Client: My target is a bacterial addiction module toxin of the RelE/StbE family: MALYKIEWKQSAKKEIKKLDKTIISKILEAVAVLAENPHPRSSKKLKGTENTYRIRIGNYRVVYSVFPSVLTIEIVKVGHRKSIYR

My starting antibody Fv is: VH: EVQLVESGGGLVQPGRSLRLSCTASGFTLSRYAMSWVRQAPGKGLEWVAEIVSRVGFLHTEYAESVKGRFTISRDDSKSIVYLQMNSLRTEDTALYYCTRTSFYYGRPGSDDSAYMDVWGKGTTVTVSS VL: DIQMTQSPSSVSASVGDRVTITCRASQSISTSLNWYQQKPGKAPKLLIYAASRLQSGVPSRFSGSGSGTDFTLTISSLQPEDFASYFCQQSFSNLWTFGGGTKVEME

Co-folded model of the target and the binder:
Amino acid sequence: MALYKIEWKQSAKKEIKKLDKTIISKILEAVAVLAENPHPRSSKKLKGTENTYRIRIGNYRVVYSVFPSVLTIEIVKVGHRKSIYR
Amino acid sequence: EVQLVESGGGLVQPGRSLRLSCTASGFTLSRYAMSWVRQAPGKGLEWVAEIVSRVGFLHTEYAESVKGRFTISRDDSKSIVYLQMNSLRTEDTALYYCTRTSFYYGRPGSDDSAYMDVWGKGTTVTVSS
Amino acid sequence: DIQMTQSPSSVSASVGDRVTITCRASQSISTSLNWYQQKPGKAPKLLIYAASRLQSGVPSRFSGSGSGTDFTLTISSLQPEDFASYFCQQSFSNLWTFGGGTKVEME
């Protein structure tokens, strides 16, 4: 099994830092799972993108891009579900 | 056996620096948030700092009373958490505990919780002229 | 900052008594409230997390209740080893705060 390296956009780091500790912990657990399997059942590909997906964690969403050729996942956005629909 | 052992405390003059160490055993340090909590003689408990480091994410939090003076860090390969204490003041005199945070995730519609489920025995810092 | 007000500050009790300690938060913290026990010269020990959940290894005579702003720790039948100080702590915000403590001492 290949493990993906997790990288974070600076904006995503700023977004997650504002969240409650339990939500941060929940998100980090889900991101750790992505490193082993970038396409869990709960993942949905974002329309109009080649390689960008989102996963749901309660009322929060994590948007990420998968780069298989370099075994890298980039965390692009972390936000509440209503802010994603803006 | 899960254990936290603090060291590095001592007597120092105001304005000086001290570095505390917390050695973790019996668990994988990198999977947990870690904190320092202090207790002044005859007083209650005060949370001081927290560090979370996982999957390329690093986050620290500080109590207002120590922000800018204290720095929490960790070395997961050595299973050690550090507290660098600069510009020490007499009100920093306390027994300093290292703690491990665990999380409870409630049912849908209820809130999650965080709690410090492992505590070290503490190391004493005395700041006095 | 969320202030935690704990009462009473001390209570004198005998073995076998029911002891009730209360904790009030300055704002709603839902169920994000923990209870710790501290015996003289020892580190705090987790008793209750998420307001009402008993930590592994803690005797069933300890129970917690409450949500929002008002919380209670109950010791149903005090034992000799229960003479200690008790602290509540909120974990709702990222800046954790403790109550002032309640000392349970022998009558």

How does it sit?

Consultant: Every structure and binding change here is a computational prediction, not an observation. Numbering is sequential along each chain, and residues without a VH or VL label are the target's.

The Fv lies along the target helix running from K21 to A32. VH E50, VH F103, VL N94 and VL W96 surround K21. CDR-H2 covers a largely hydrophobic patch around W8 and L28, while CDR-H3 meets T22, S25 and K26.

Client: The opening round is VH A114Q, in CDR-H3, where the alanine grazes T22. Should it be considered a gain-of-binding variant?

Consultant: No, it is predicted to lose much of its binding against the parent, meaning the best design so far. No reliable pose emerges. There may be too little room beside the helix for glutamine.

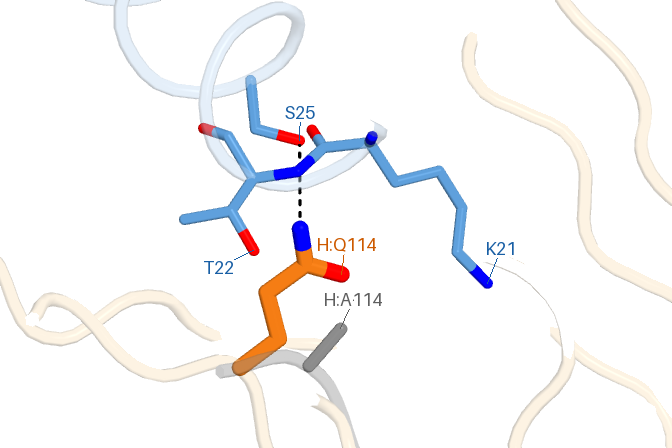
VH A114Q near target K21, T22 and S25, with the old side chain gray, the new one orange and target residues blue. Only one of the repeated predictions is pictured each time, with dashes for its possible hydrogen bonds; a bond that most other predictions lack is treated as absent in the text.

Client: VH V55, in CDR-H2, touches L28, V31 and A32, and its backbone hydrogen-bonds to W8. Could VH V55L give a tighter hold?

Consultant: No, the modelled hold is far looser, with no dependable placement. Leucine is also hydrophobic, so valine's shape, branching close to the backbone, probably matters.

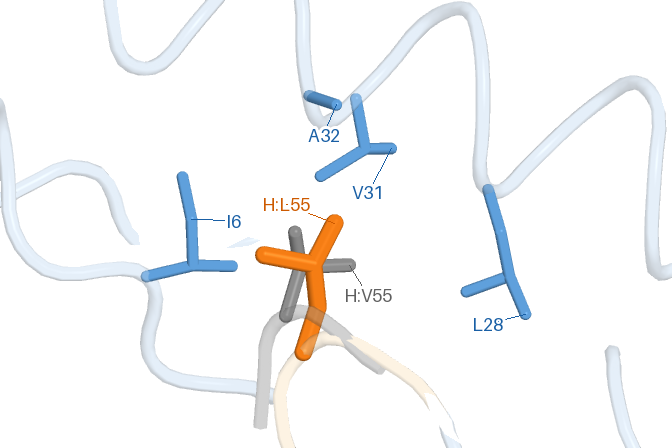
VH V55L with target I6, L28, V31 and A32.

Client: VH F103, in CDR-H3, rests against K21, T22 and S25. Does VH F103S improve affinity?

Consultant: No, predicted affinity drops sharply, and the binding geometry becomes uncertain. Serine likely cannot replace the broad surface that the ring lays on the helix.

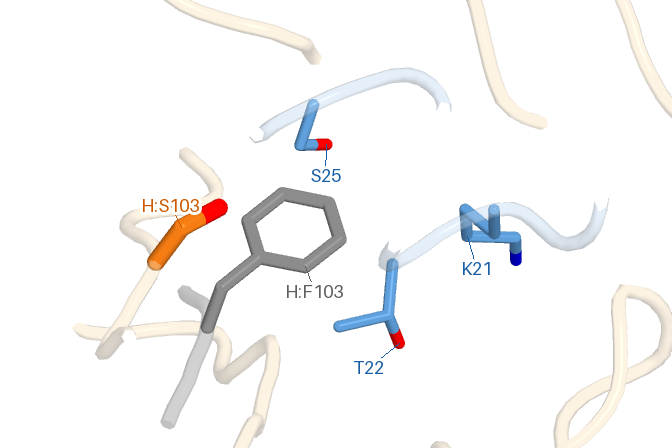
VH F103S with target K21, T22 and S25.

Client: VH G109, in CDR-H3, has no lasting target contact. Summarise the binding consequence of VH G109P.

Consultant: Enhanced binding is predicted, so this becomes the parent. Proline only brushes K26, which explains little. It may stiffen the loop in a shape suited to binding.

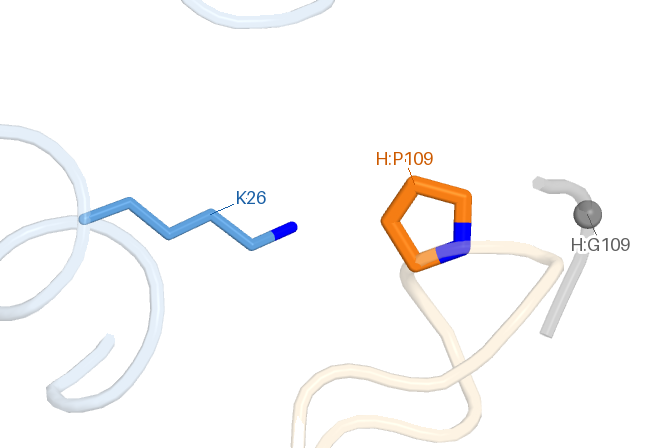
VH G109P with target K26.

Client: VH F57, in CDR-H2, nestles among W8, I16, K17 and L28. Is VH F57W a gain-of-binding swap?

Consultant: No, a large loss is computed, without a trustworthy pose. The site seems to fit a phenyl ring too closely to accept the larger indole.

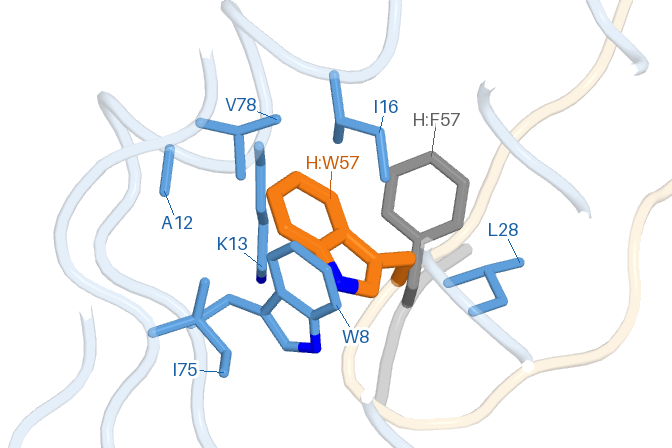
VH F57W overlaid on the parent's pose, with target residues including W8, I16 and L28.

Client: VH E50, in CDR-H2, lies against K21 and forms a salt bridge with it. Could VH E50Y tighten the hold?

Consultant: No, a much looser hold is expected, and the Fv finds no convincing position. Tyrosine removes the negative charge that pairs with the lysine, and its ring may crowd the site.

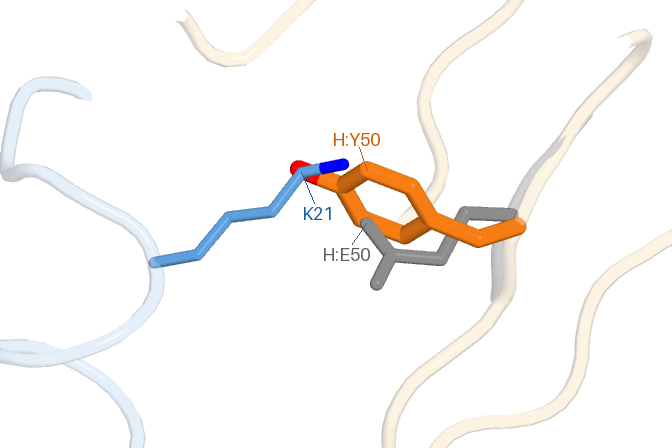
VH E50Y overlaid on the parent's pose, with target K21.

Client: VH H59, also in CDR-H2, leans on K17. Tell me whether VH H59E improves affinity.

Consultant: No, modelled affinity drops. One might expect glutamate to pair with K17, but the Fv takes a different pose, where the new side chain forms salt bridges with R61 and R81. The added charge may favor a competing, poorer arrangement.

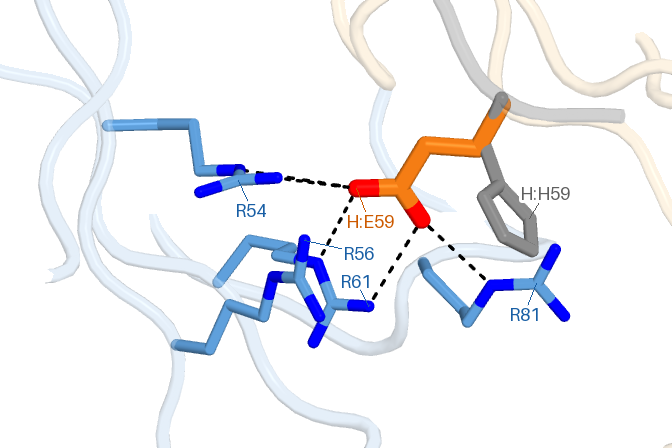
VH H59E, with the parent overlaid on the new pose, beside target R54, R56, R61 and R81.

Client: VH D112, in CDR-H3, touches and hydrogen-bonds to T22, and makes a salt bridge with K26. What is the binding consequence of VH D112I?

Consultant: Greatly reduced binding is predicted, with no clear pose. Isoleucine's side chain can make neither polar interaction, which is the likely cost.

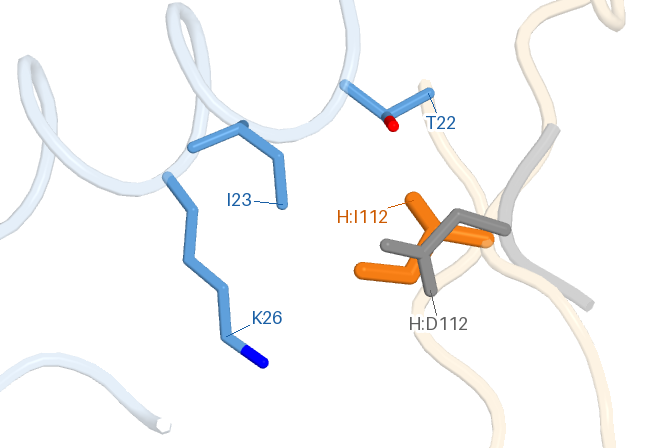
VH D112I with target T22, I23 and K26.

Client: VH A33, in CDR-H1, makes no consistent contact with the target. Should VH A33F count as a gain of binding?

Consultant: Yes, it gains predicted binding and joins VH G109P in the parent. The ring reaches K21, I24 and S25, apparently filling space that alanine leaves empty beside the helix.

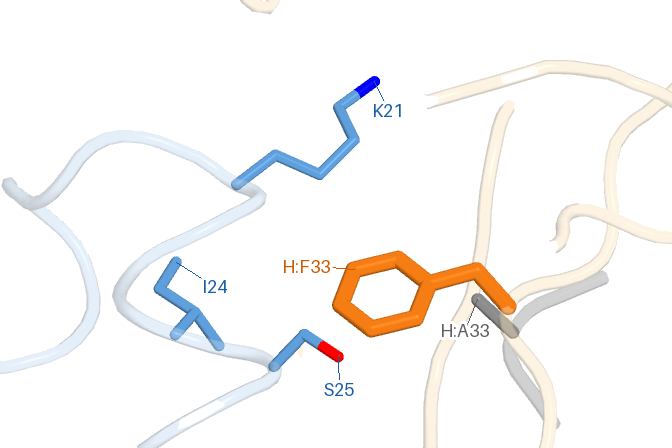
VH A33F with target K21, I24 and S25.

Client: VH R54, in CDR-H2, lies against L28. Could VH R54Q give a firmer grip?

Consultant: No, the computed grip is far weaker, and the placement is unreliable. Arginine's long stem may cover L28 better, though that contact alone hardly explains so large a loss.

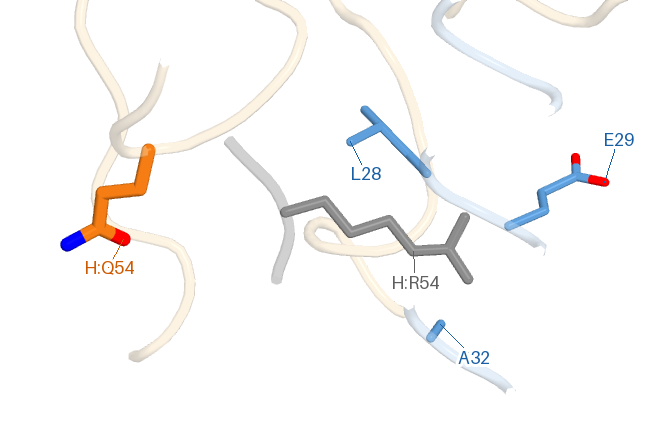
VH R54Q overlaid on the parent's pose, with target L28, E29 and A32.

Client: VH E50 still touches K21 and pairs with its charge. Does VH E50F improve affinity?

Consultant: No, predicted affinity falls. The pose shifts, leaving the ring just skimming S25. VH R31 picks up L3 and a salt bridge with E36, and VH F33 trades S25 for E29, while VH R54 loses L28 and VH F103 loses K21. Together with the tyrosine swap, this suggests that the salt bridge to K21 anchors the pose.

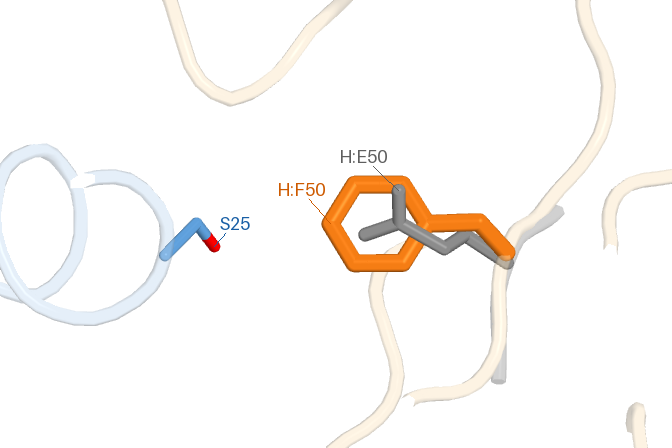
VH E50F, with the parent overlaid on the new pose, beside target S25.

Client: VH Y105, in CDR-H3, now hydrogen-bonds to S25 and E29 and rests on K26 and E29. Sum up the effect of VH Y105T.

Consultant: Modelled binding is much reduced, and no pose is credible. Threonine keeps a hydroxyl but probably lacks the reach for those partners, as well as the ring's packing surface.

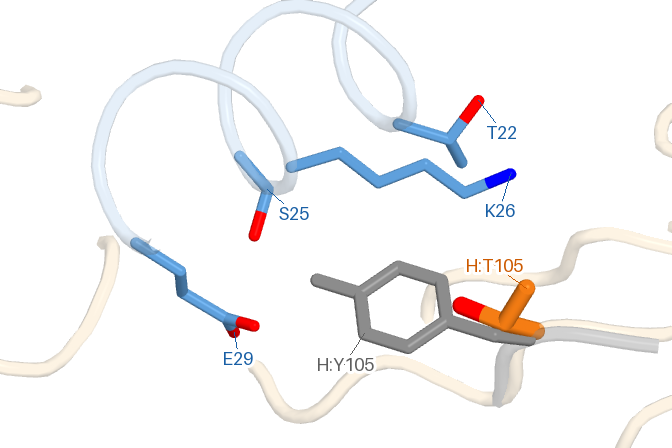
VH Y105T overlaid on the parent's pose, with target T22, S25, K26 and E29.

Client: VL N94, in CDR-L3, hydrogen-bonds to the backbone of L19 and K21 and sits against K21. Is VL N94W a gain-of-binding variant?

Consultant: Yes, a gain is predicted, and the swap is carried forward. Tryptophan gives up the hydrogen bond to K21 but keeps the one to L19, and covers both K21 and I24. The extra hydrophobic contact plausibly outweighs the lost bond.

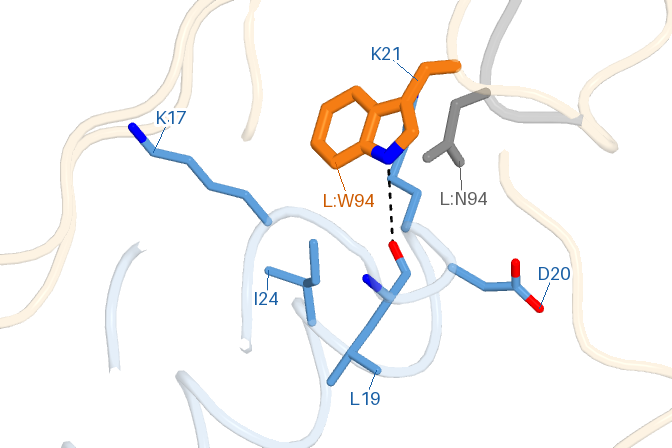
VL N94W with target K17, L19, D20, K21 and I24.

Client: In this parent, VH V55 contacts I6, V31 and A32, with its backbone still bonded to W8. Could VH V55Y hold more tightly?

Consultant: No, the expected hold is looser. Tyrosine keeps those contacts, while VH F57 gains I24 and VH R54 loses E29, so the contacts offer no clear cause. As with leucine, losing valine's compact, branched shape may be responsible.

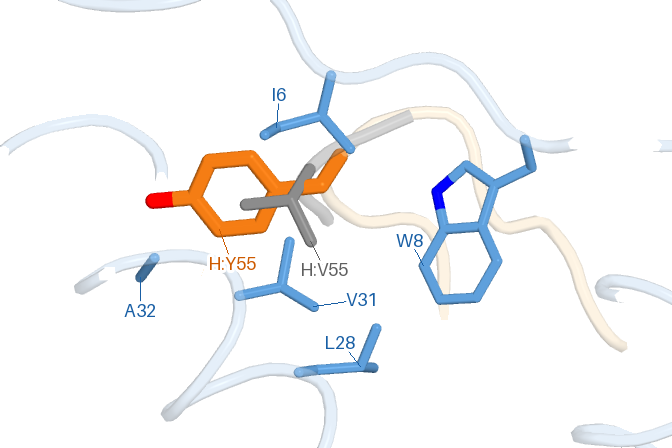
VH V55Y with target I6, W8, L28, V31 and A32.

Client: VH S102, in CDR-H3, has no stable contact with the target. Tell me whether VH S102G improves affinity.

Consultant: No, computed affinity is about steady, so the parent stays. Glycine does not engage the target either, although VH D112 gains a hydrogen bond to T22. The serine side chain seems to contribute little.

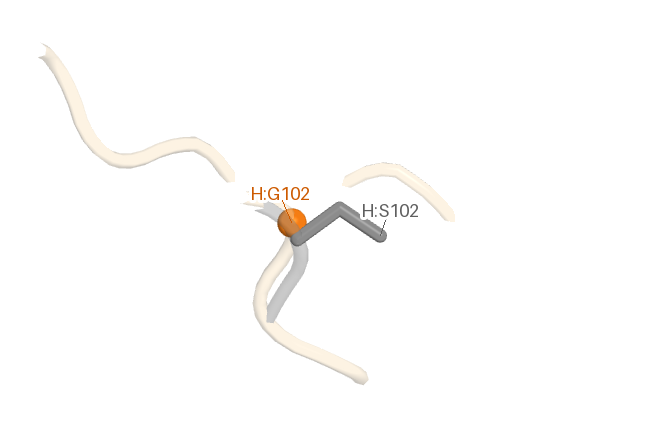
VH S102G, with no target residue close enough to be drawn.

Client: Which design is best overall?

Consultant: VH A33F + VH G109P + VL N94W, which is predicted to bind far better than the start: VH: EVQLVESGGGLVQPGRSLRLSCTASGFTLSRYFMSWVRQAPGKGLEWVAEIVSRVGFLHTEYAESVKGRFTISRDDSKSIVYLQMNSLRTEDTALYYCTRTSFYYGRPPSDDSAYMDVWGKGTTVTVSS VL: DIQMTQSPSSVSASVGDRVTITCRASQSISTSLNWYQQKPGKAPKLLIYAASRLQSGVPSRFSGSGSGTDFTLTISSLQPEDFASYFCQQSFSWLWTFGGGTKVEME

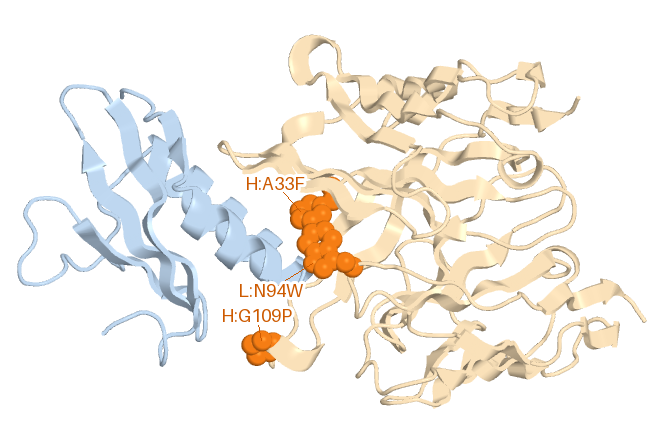
The whole final complex, with the target pale blue, the binder pale orange and the side chains that differ from the start as orange spheres.

Client: What does this target want from a binder?

Consultant: The predictions favor surrounding K21 with an acidic partner, VH E50, and aromatic rings at VH F33, VH F103, VL W94 and VL W96. The hydrophobic patch prefers the particular shapes of VH V55 and VH F57, flanked by VH R54 on L28 and VH H59 on K17. The helix's polar side calls for an acid, VH D112, opposite K26, and a long hydrogen-bonding aromatic, VH Y105, at S25 and E29. VH P109 may steady that loop.

They disfavor trading either acid for an uncharged residue, shrinking VH F103 or VH Y105, enlarging VH V55, VH F57 or VH A114, shortening VH R54 to glutamine, or making VH H59 acidic. Added bulk appears most useful where it reaches more of the helix around K21 and I24 while leaving the salt bridges intact.